Side-chain changes in a minibinder against a DUF4440 domain-containing protein

The target is a DUF4440 domain-containing protein from Myxococcales, modelled with this sequence: MRTHLVALLLLLSAGCTHAPSRPDAASSSDAVAARPEDVATIDGVMKAFYEVVNIAPDEPRQWARDRTLYSPWIHFVAIGKTLEVYDHPRFVASTEPLIAGGFREWEIHRTVKRYGNIAHVASTYEARTGPGEGTSGRGVNYLQLYFDGTRWWVASLVWQSEDAANPIPPELLPASQP

The starting design is a minibinder of 71 residues: PFFFHLKQMDPDELVQFMYKELDDYKKEGWPNDKQYKEFYEEIKEAGKKYKTSEELIAFMNEMLIEIAKLK

A model of the two together, with the target as the first chain:
């Protein structure tokens, strides 16, 4: 019963085919190379950032493309009545049931404060649930970006949707035009 | 993104949100008055039946998929 333990260890060492590697297949199977245009400039990052979340019921999810925008260690911080913090796999899992009926979000205003290879982006969005063309609500995404010598990365994303206690201030909205 | 705002709504807020969304669809000219009334009644009954925000969000998404098929 016990004397074969050494033989089993030798067999495992020779056929050590089953180190129980942590299954990360979902992340690995979704990995793709970043598109050069998505990460070459701040404008490219912000365009891709919004394009990947526009999901009609009949459109494929762009989660693989979304993944390419963010540093491996990014945390997503959702601010509302409570605080929620996610890594990218949990962000995807939490988001999918919220938007199964369709979802679109688009930028209406952007402020960029760049210093060399770092930038803070305040990006004001409007959004729509479902197939309609109106606006369901709006809010603000705060992004911190950095350039690593080759490409831009999103290091953090913190956001909050507008509510009665927190109207979006005029400096984060488009200028009024007659 | 706005979708996390939906997660933060309580059941009463979600029912009111769905009514507002349905009224906006009516303004956009999607199909007839009968369907509008049927969806309005479905939202009302969902608000009585479902007690959690998670359940109401699942109901809302199924309703939006039905609406998308009509447009």
């Amino acid at each position: 019963m016990r004397t074969h333990l050494v033989a089993l260890l030798l067999l495992l060492s020779a056929g050590c085919t089953h180190a129980p590697s942590r299954p990360d297949a979902a992340s690995s199977s979704d990995a793709v190379a970043a598109r050069p245009e998505d990460v070459a400039t701040i404008d490219g990052v912000m365009k891709a950032f919004y394009e990947v979340v526009n999901i009609a019921p009949d459109e494929p999810r762009q989660w693989a493309r979304d993944r390419t925008l963010y540093s491996p260690w990014i945390h997503f911080v959702a601010i509302g009545k409570t605080l929620e913090v996610y890594d990218h796999p949990r962000f995807v899992a939490s988001t999918e049931p919220l938007i199964a009926g369709g979802f679109r979000e688009w930028e209406i205003h952007r402020t960029v404060k760049r210093y060399g290879n770092i930038a803070h982006v305040a990006s004001t969005y409007e959004a729509r649930t479902g197939p309609g063309e109106g606006t369901s609500g709006r809010g603000v995404n705060y992004l911190q970006l950095y350039f690593d010598g080759t490409r831009w990365w999103v290091a953090s994303l913190v956001w909050q949707s507008e509510d009665a206690a927190n109207p979006i201030p005029p400096e984060l909205l488009p200028a009024s035009q007659p | 993104p706005f979708f996390f705002h939906l997660k933060q709504m309580d059941p009463d807020e979600l029912v009111q949100f769905m009514y507002k969304e349905l009224d906006d669809y009516k303004k956009e000219g999607w199909p007839n008055d009968k369907q509008y009334k049927e969806f309005y009644e479905e939202i009302k009954e969902a608000g009585k039946k479902y007690k959690t925000s998670e359940e109401l969000i699942a109901f809302m998404n199924e309703m939006l998929i039905e609406i998308a098929k009509l447009k």

The binder's N-terminus and first helix sit against a largely hydrophobic site that includes target Phe91, Leu98, Phe103 and Trp159, with Lys81, Thr82 and Glu84 along a polar edge. Its second and fourth helices meet the target stretch from Arg128 to Ser136, and the fourth also lies along target Pro97 to Gly101. All structures and effects described here are computational predictions that have not been tested by experiment. Each mutant is compared with the parent sequence, meaning the best design up to that point.

Following F2W, the binder is predicted to bind the target about as strongly as before. Binder Phe2, in the first helix, lies against target Phe103, Ala127, Ser136 and Gly137, while its backbone hydrogen bonds to Glu105. Tryptophan keeps these contacts and reaches target Tyr125, Thr129 and Arg138, but binder Phe17 loses touch with Thr129. The larger ring brings no net benefit, and the parent sequence stands.

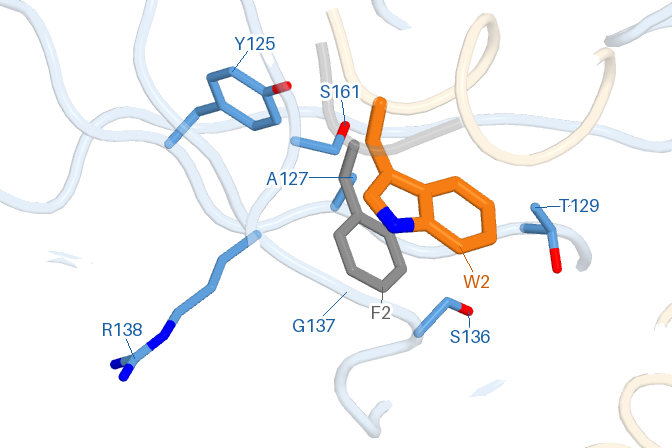
F2W, with the old side chain in gray, the new one in orange and target residues, including Tyr125, Ala127 and Arg138, in blue. Dashes in these pictures mark polar contacts in a single prediction; the text counts only contacts that most of the models share.

Once M9E is introduced, the binder is expected to bind more loosely. Binder Met9, in the loop after the first helix, only grazes target Lys81, whereas glutamate forms a salt bridge with it. Elsewhere, binder Phe4 gains contact with target Ser94 and Thr95, and binder Pro1 parts from target Glu105. A salt bridge at the edge of a site may not repay the cost of stripping water from its charges. Met9 is retained.

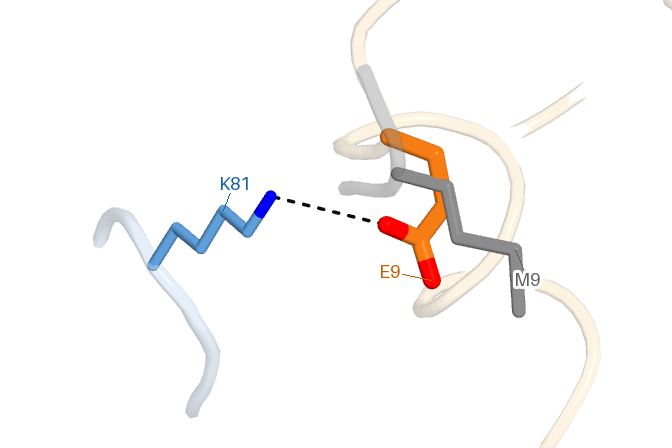
M9E beside target Lys81.

Here E28K keeps predicted binding roughly steady. Binder Glu28, in the second helix, pairs with target Arg128, rests against Gly132 and Glu133, and hydrogen bonds to the backbone of Glu133 and Gly134. Lysine retains only the packing against Glu133, while binder Tyr25 gains a hydrogen bond to the backbone of target Gly132. Tolerance of a charge reversal suggests that the original salt bridge contributes little. The change is not carried forward.

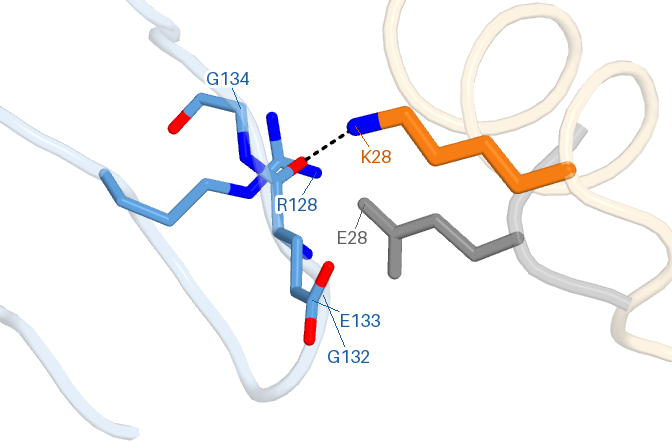
E28K with target Arg128, Gly132, Glu133 and Gly134.

Following F17K, the modelled binder holds the target more weakly. Binder Phe17, also in the second helix, covers target Thr129 and Ser136. Lysine touches and hydrogen bonds to Thr129 but leaves Ser136. Further along the helix, Tyr25 loses its hydrogen bond to target Thr129, and Glu28 its contacts with target Arg128 and Gly132. The flat ring may help seat the whole helix, and it stays.

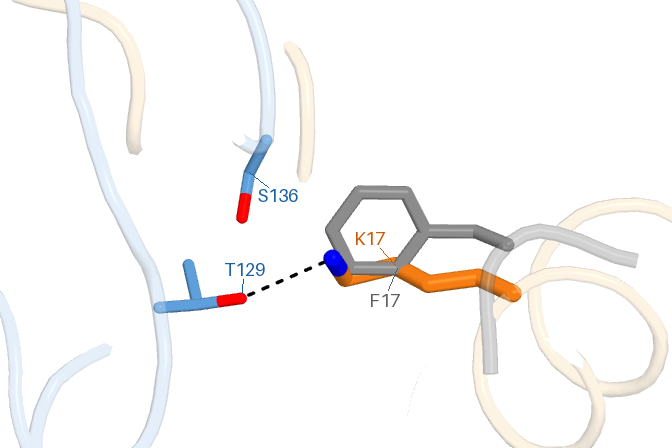
F17K with target Thr129 and Ser136.

With D10W in place, the binder is predicted to bind more loosely. Binder Asp10, a loop residue, makes only glancing contact with target Lys81. Tryptophan lies against that lysine, but binder Pro1, Lys7 and Phe17 lose contacts with target Glu105, Ser94 and Thr129, respectively. The added bulk seems to disturb more than it contributes, and the mutant is set aside.

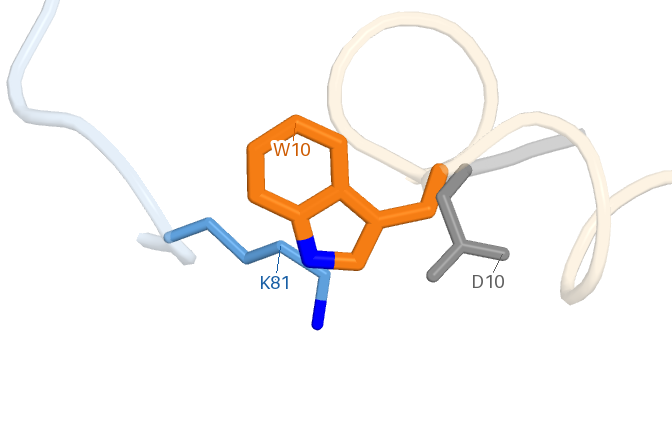
D10W beside target Lys81.

Here F3W and I65W together lower computed binding. Binder Phe3, in the first helix, nestles among target Phe91, Thr95, Leu98, Ile99 and Phe103, and tryptophan keeps all but Ile99. In the fourth helix, Trp65 trades the isoleucine's contact with target Gly101 for Pro57, Asp58 and Ala100. Among other shifts, binder Lys7 loses its bonds to target Glu84 and Tyr86. Crowding around the first helix is plausible, but the loss cannot be assigned to either change alone, and neither is kept.

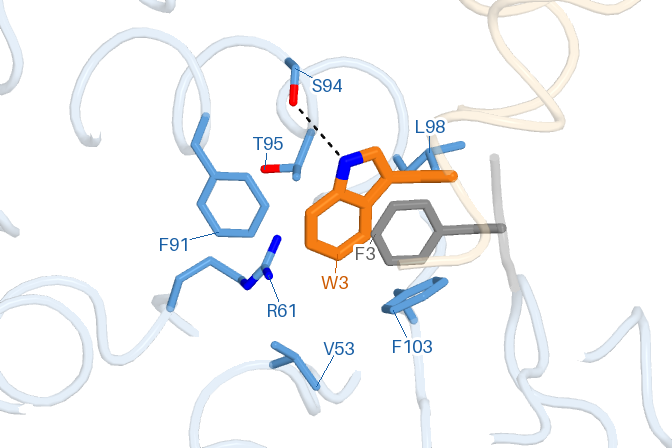
F3W among target residues including Phe91, Thr95, Leu98 and Phe103.

Following K7V, binding is predicted to be weaker. From the first helix, binder Lys7 forms a salt bridge with target Glu84, hydrogen bonds to Tyr86 and Ser94, and lies along Leu98. Valine is short and nonpolar, and merely brushes Ser94. A new salt bridge between binder Asp10 and target Lys81 apparently does not make up for the lost network, so Lys7 remains.

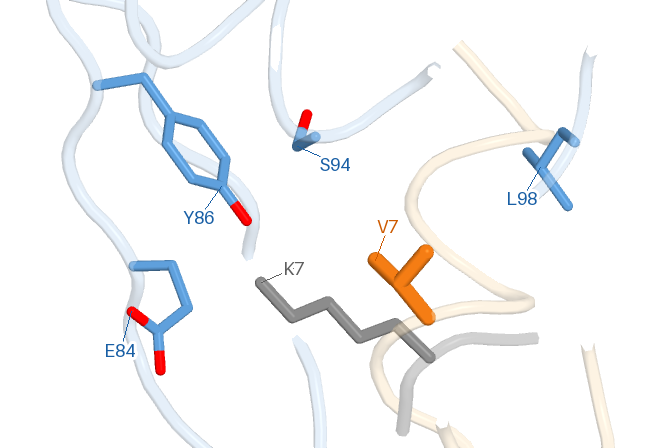
K7V with target Glu84, Tyr86, Ser94 and Leu98.

Once Y25I is introduced, the binder is expected to bind more tightly. Binder Tyr25, in the second helix, contacts target Arg128, Pro131 and Gly132 and hydrogen bonds to the backbone of Thr129. Isoleucine touches only Pro131. Binder Lys20 now bonds to the backbone of target Thr135 and binder Leu64 reaches Pro131, while binder Glu28 loses its salt bridge. The smaller side chain may let the target loop settle better against the second and fourth helices. This mutant becomes the parent sequence.

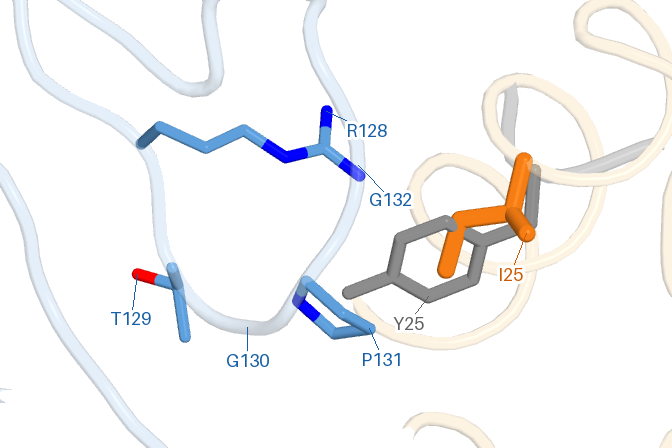
Y25I with the target stretch from Arg128 to Gly132.

On this new background, F2W leaves predicted binding about steady. Binder Phe2 already reaches target Tyr125 here, and tryptophan exchanges contact with target Phe103 for Arg138 while keeping the backbone bond to Glu105. Either aromatic ring appears to serve, and Phe2 is retained.

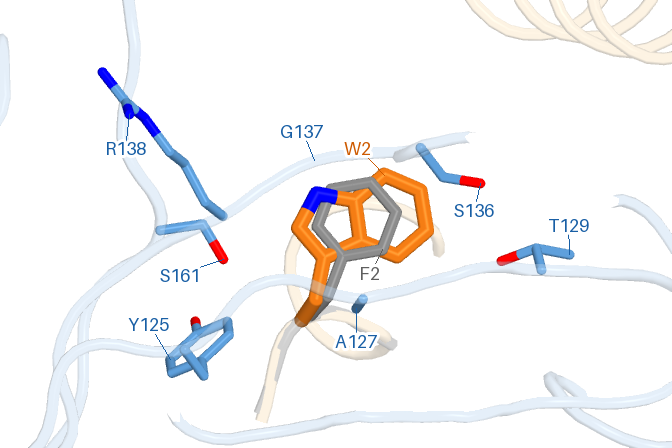
F2W with target residues including Tyr125, Ala127, Ser136 and Arg138.

Following L64N and A68G, both in the fourth helix, the binder is predicted to bind more strongly. Binder Leu64 touches target Thr129, Gly130 and Pro131, whereas asparagine touches Gly101, Gly130 and Pro131. Glycine largely gives up the contact of binder Ala68 with Pro131, which binder Ile67 now meets. Binder Lys71 also gains a salt bridge with target Glu133, and binder Glu21 packs against target Ser136. Reduced bulk may allow a closer fit to the loop, although the separate effects of the changes are unknown. Both enter the parent sequence.

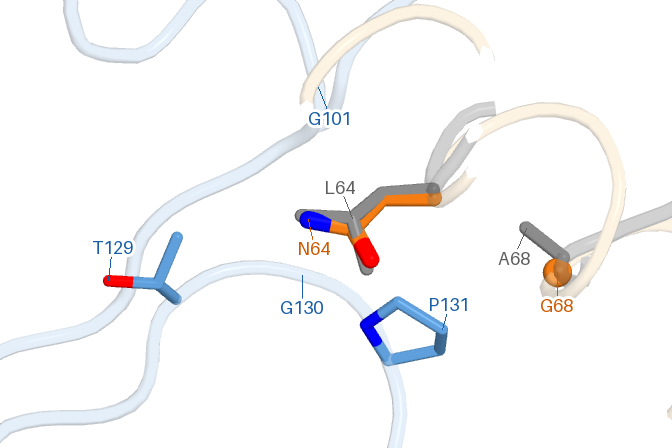
L64N and A68G with target Gly101, Thr129, Gly130 and Pro131.

With D12E in place, the modelled binder binds much as before. Neither acid makes lasting contact with the target from this second-helix position, and the charge is conserved. The parent sequence keeps Asp12.

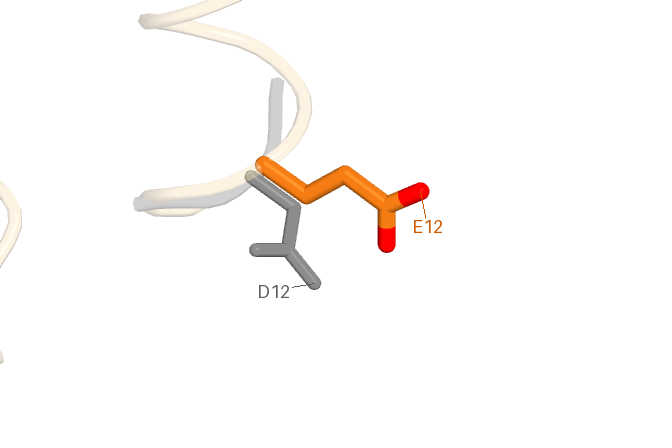
D12E, with no target residue near enough to be drawn.

Here K71H keeps computed binding about level. The binder's C-terminal Lys71 pairs with target Glu133, whereas histidine finds no stable partner. Meanwhile, binder Phe2 gains contact with target Tyr125. A salt bridge from a presumably mobile chain end seems to be worth little. The change is not taken up.

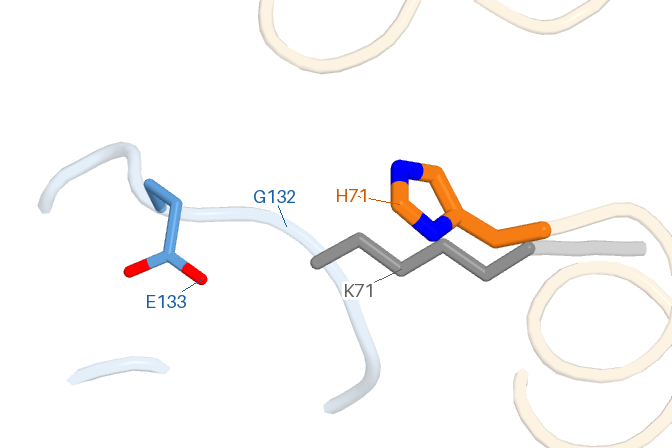
K71H with target Gly132 and Glu133.

Following I67K, the binder is expected to bind about as strongly as before. Both residues rest against target Pro131 from the fourth helix, although binder Glu21 and Ile25 lose their packing against target Ser136 and Pro131, respectively. The hydrocarbon part of lysine can probably stand in for isoleucine. Ile67 stays.

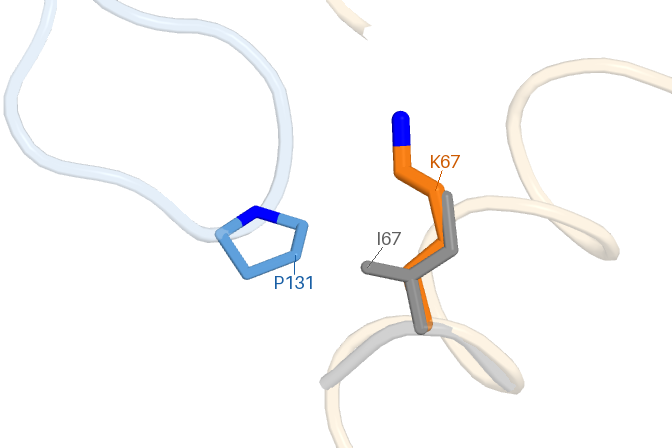
I67K beside target Pro131.

Once F4R is introduced, the binder is predicted to bind far more loosely. Binder Phe4, in the first helix, fits against target Ala78, Ile79, Glu84 and Trp159. Arginine keeps Ala78 and Trp159, extends to Tyr86, and hydrogen bonds to Ser94, Thr95 and the backbone of Phe91, while binder Lys7 loses its bond to Ser94. Burying a positive charge in a largely hydrophobic site, close to another positive side chain, probably costs much more than the new bonds return. Phe4 is retained.

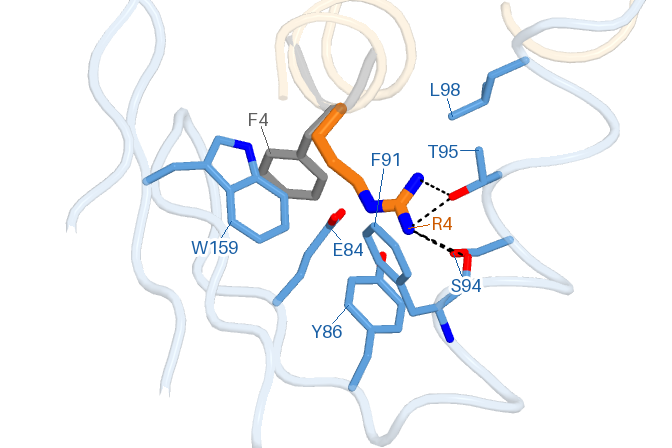
F4R among target residues including Tyr86, Phe91, Ser94, Thr95 and Trp159.

Here P1F raises predicted binding. The binder's N-terminal proline engages only target Trp159. Phenylalanine reaches into a pocket formed by target Phe49, Val53, Phe91, Leu157 and Trp159, and its backbone hydrogen bonds to Tyr125 and Asn141 as well as Trp159. Binder Phe3 also gains contact with Val53. Filling this hydrophobic space is the likely source of the gain, which comes despite the loss of the salt bridge from binder Lys71. The change joins the parent sequence.

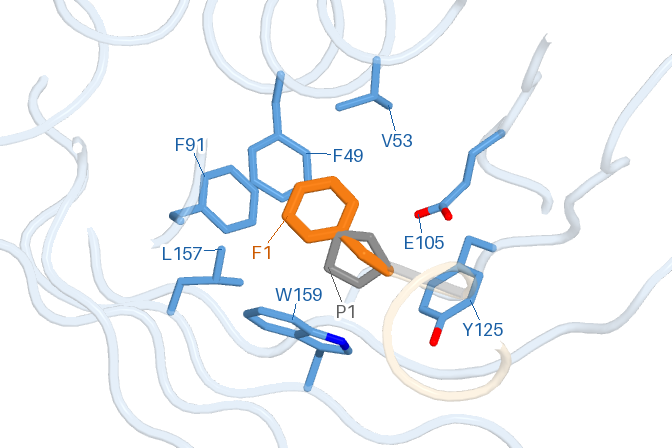
P1F among target residues including Phe49, Val53, Phe91, Leu157 and Trp159.

Following K20Y, modelled binding is about as strong as before. Binder Lys20, in the second helix, hydrogen bonds to the backbone of target Thr135, which tyrosine scarcely reaches. Binder Glu21 also stops packing against target Ser136. These contacts appear dispensable, but the ring offers no advantage and Lys20 remains.

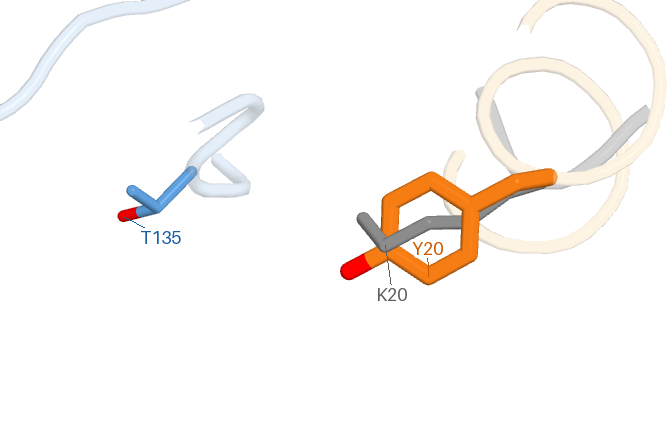
K20Y beside target Thr135.

With F2I in place, the binder is expected to bind more loosely. Isoleucine preserves most contacts of binder Phe2 but loses target Ser136. Despite some gains elsewhere, binder Phe3 parts from target Val53, and binder Phe17 and Met60 from target Thr129. Since tryptophan is tolerated here, the position seems to favor a flat aromatic ring over a branched aliphatic side chain. The mutant is set aside.

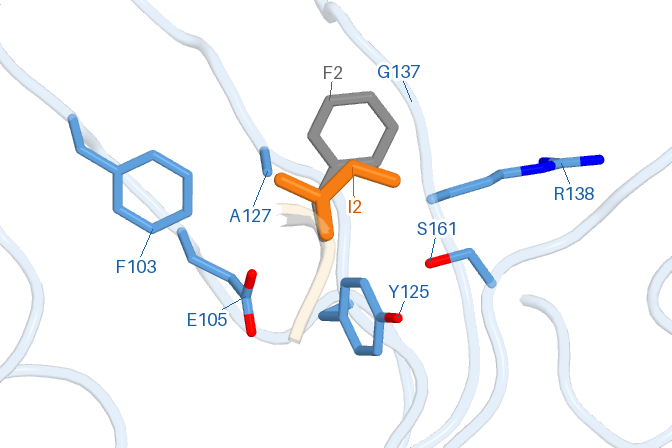
F2I with target residues including Phe103, Tyr125, Ala127 and Gly137.

Here Q8N and E42Q together keep predicted binding roughly steady. Binder Gln8, in the first helix, lies against target Gly80 and Lys81 and hydrogen bonds to Lys81 and Thr82. The shorter asparagine keeps the packing and part of the hydrogen bonding, which may suffice. Binder position 42, in the third helix, has no lasting target contact with either side chain. Neither change is carried forward.

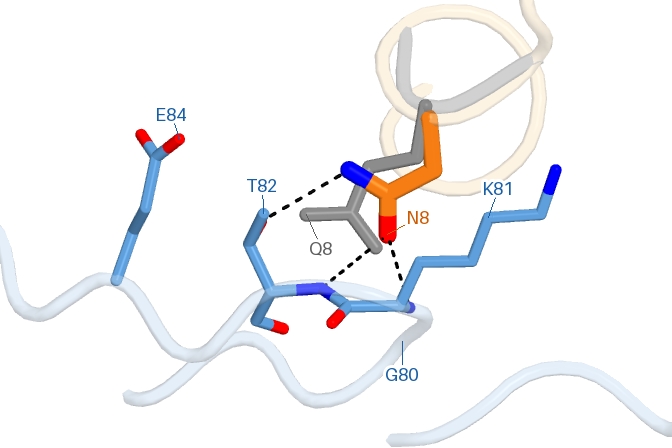
Q8N with target Gly80, Lys81, Thr82 and Glu84.

The best design carries P1F, Y25I, L64N and A68G. It is predicted to bind far better than the starting design, and its interface is modelled with confidence.

Its sequence is: FFFFHLKQMDPDELVQFMYKELDDIKKEGWPNDKQYKEFYEEIKEAGKKYKTSEELIAFMNEMNIEIGKLK

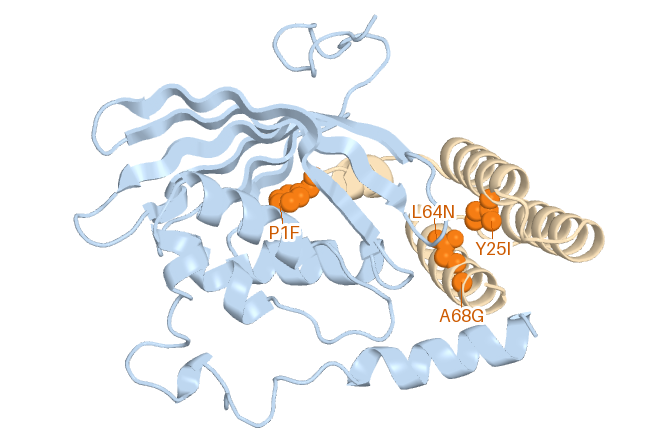
The whole final complex, with the target in pale blue, the binder in pale orange and the side chains that differ from the start as orange spheres.

The predictions favor a binder anchored by an aromatic N-terminus. Phenylalanine at position 1 fills the pocket around target Phe49, Val53 and Leu157, position 2 takes phenylalanine or tryptophan, and Phe3 and Phe4 cover the adjoining hydrophobic surface, although Phe3 is never changed on its own. Around this core, the models prefer lysine at position 7 to reach target Glu84, Tyr86 and Ser94, and phenylalanine at position 17 over target Thr129 and Ser136. Near target Pro131 they favor less bulk, with isoleucine at binder position 25 and the combination of Asn64 and Gly68.

The predictions argue most strongly against arginine at binder position 4. They also disfavor removing the rings at positions 2 and 17, placing tryptophan at 3 and 65 together, and adding glutamate at 9 or tryptophan at 10 beside target Lys81. Peripheral polar contacts from binder positions 20, 28 and 71 can be lost with little computed effect, so a close hydrophobic fit and an intact network around Lys7 appear to matter more than additional bonds at the rim.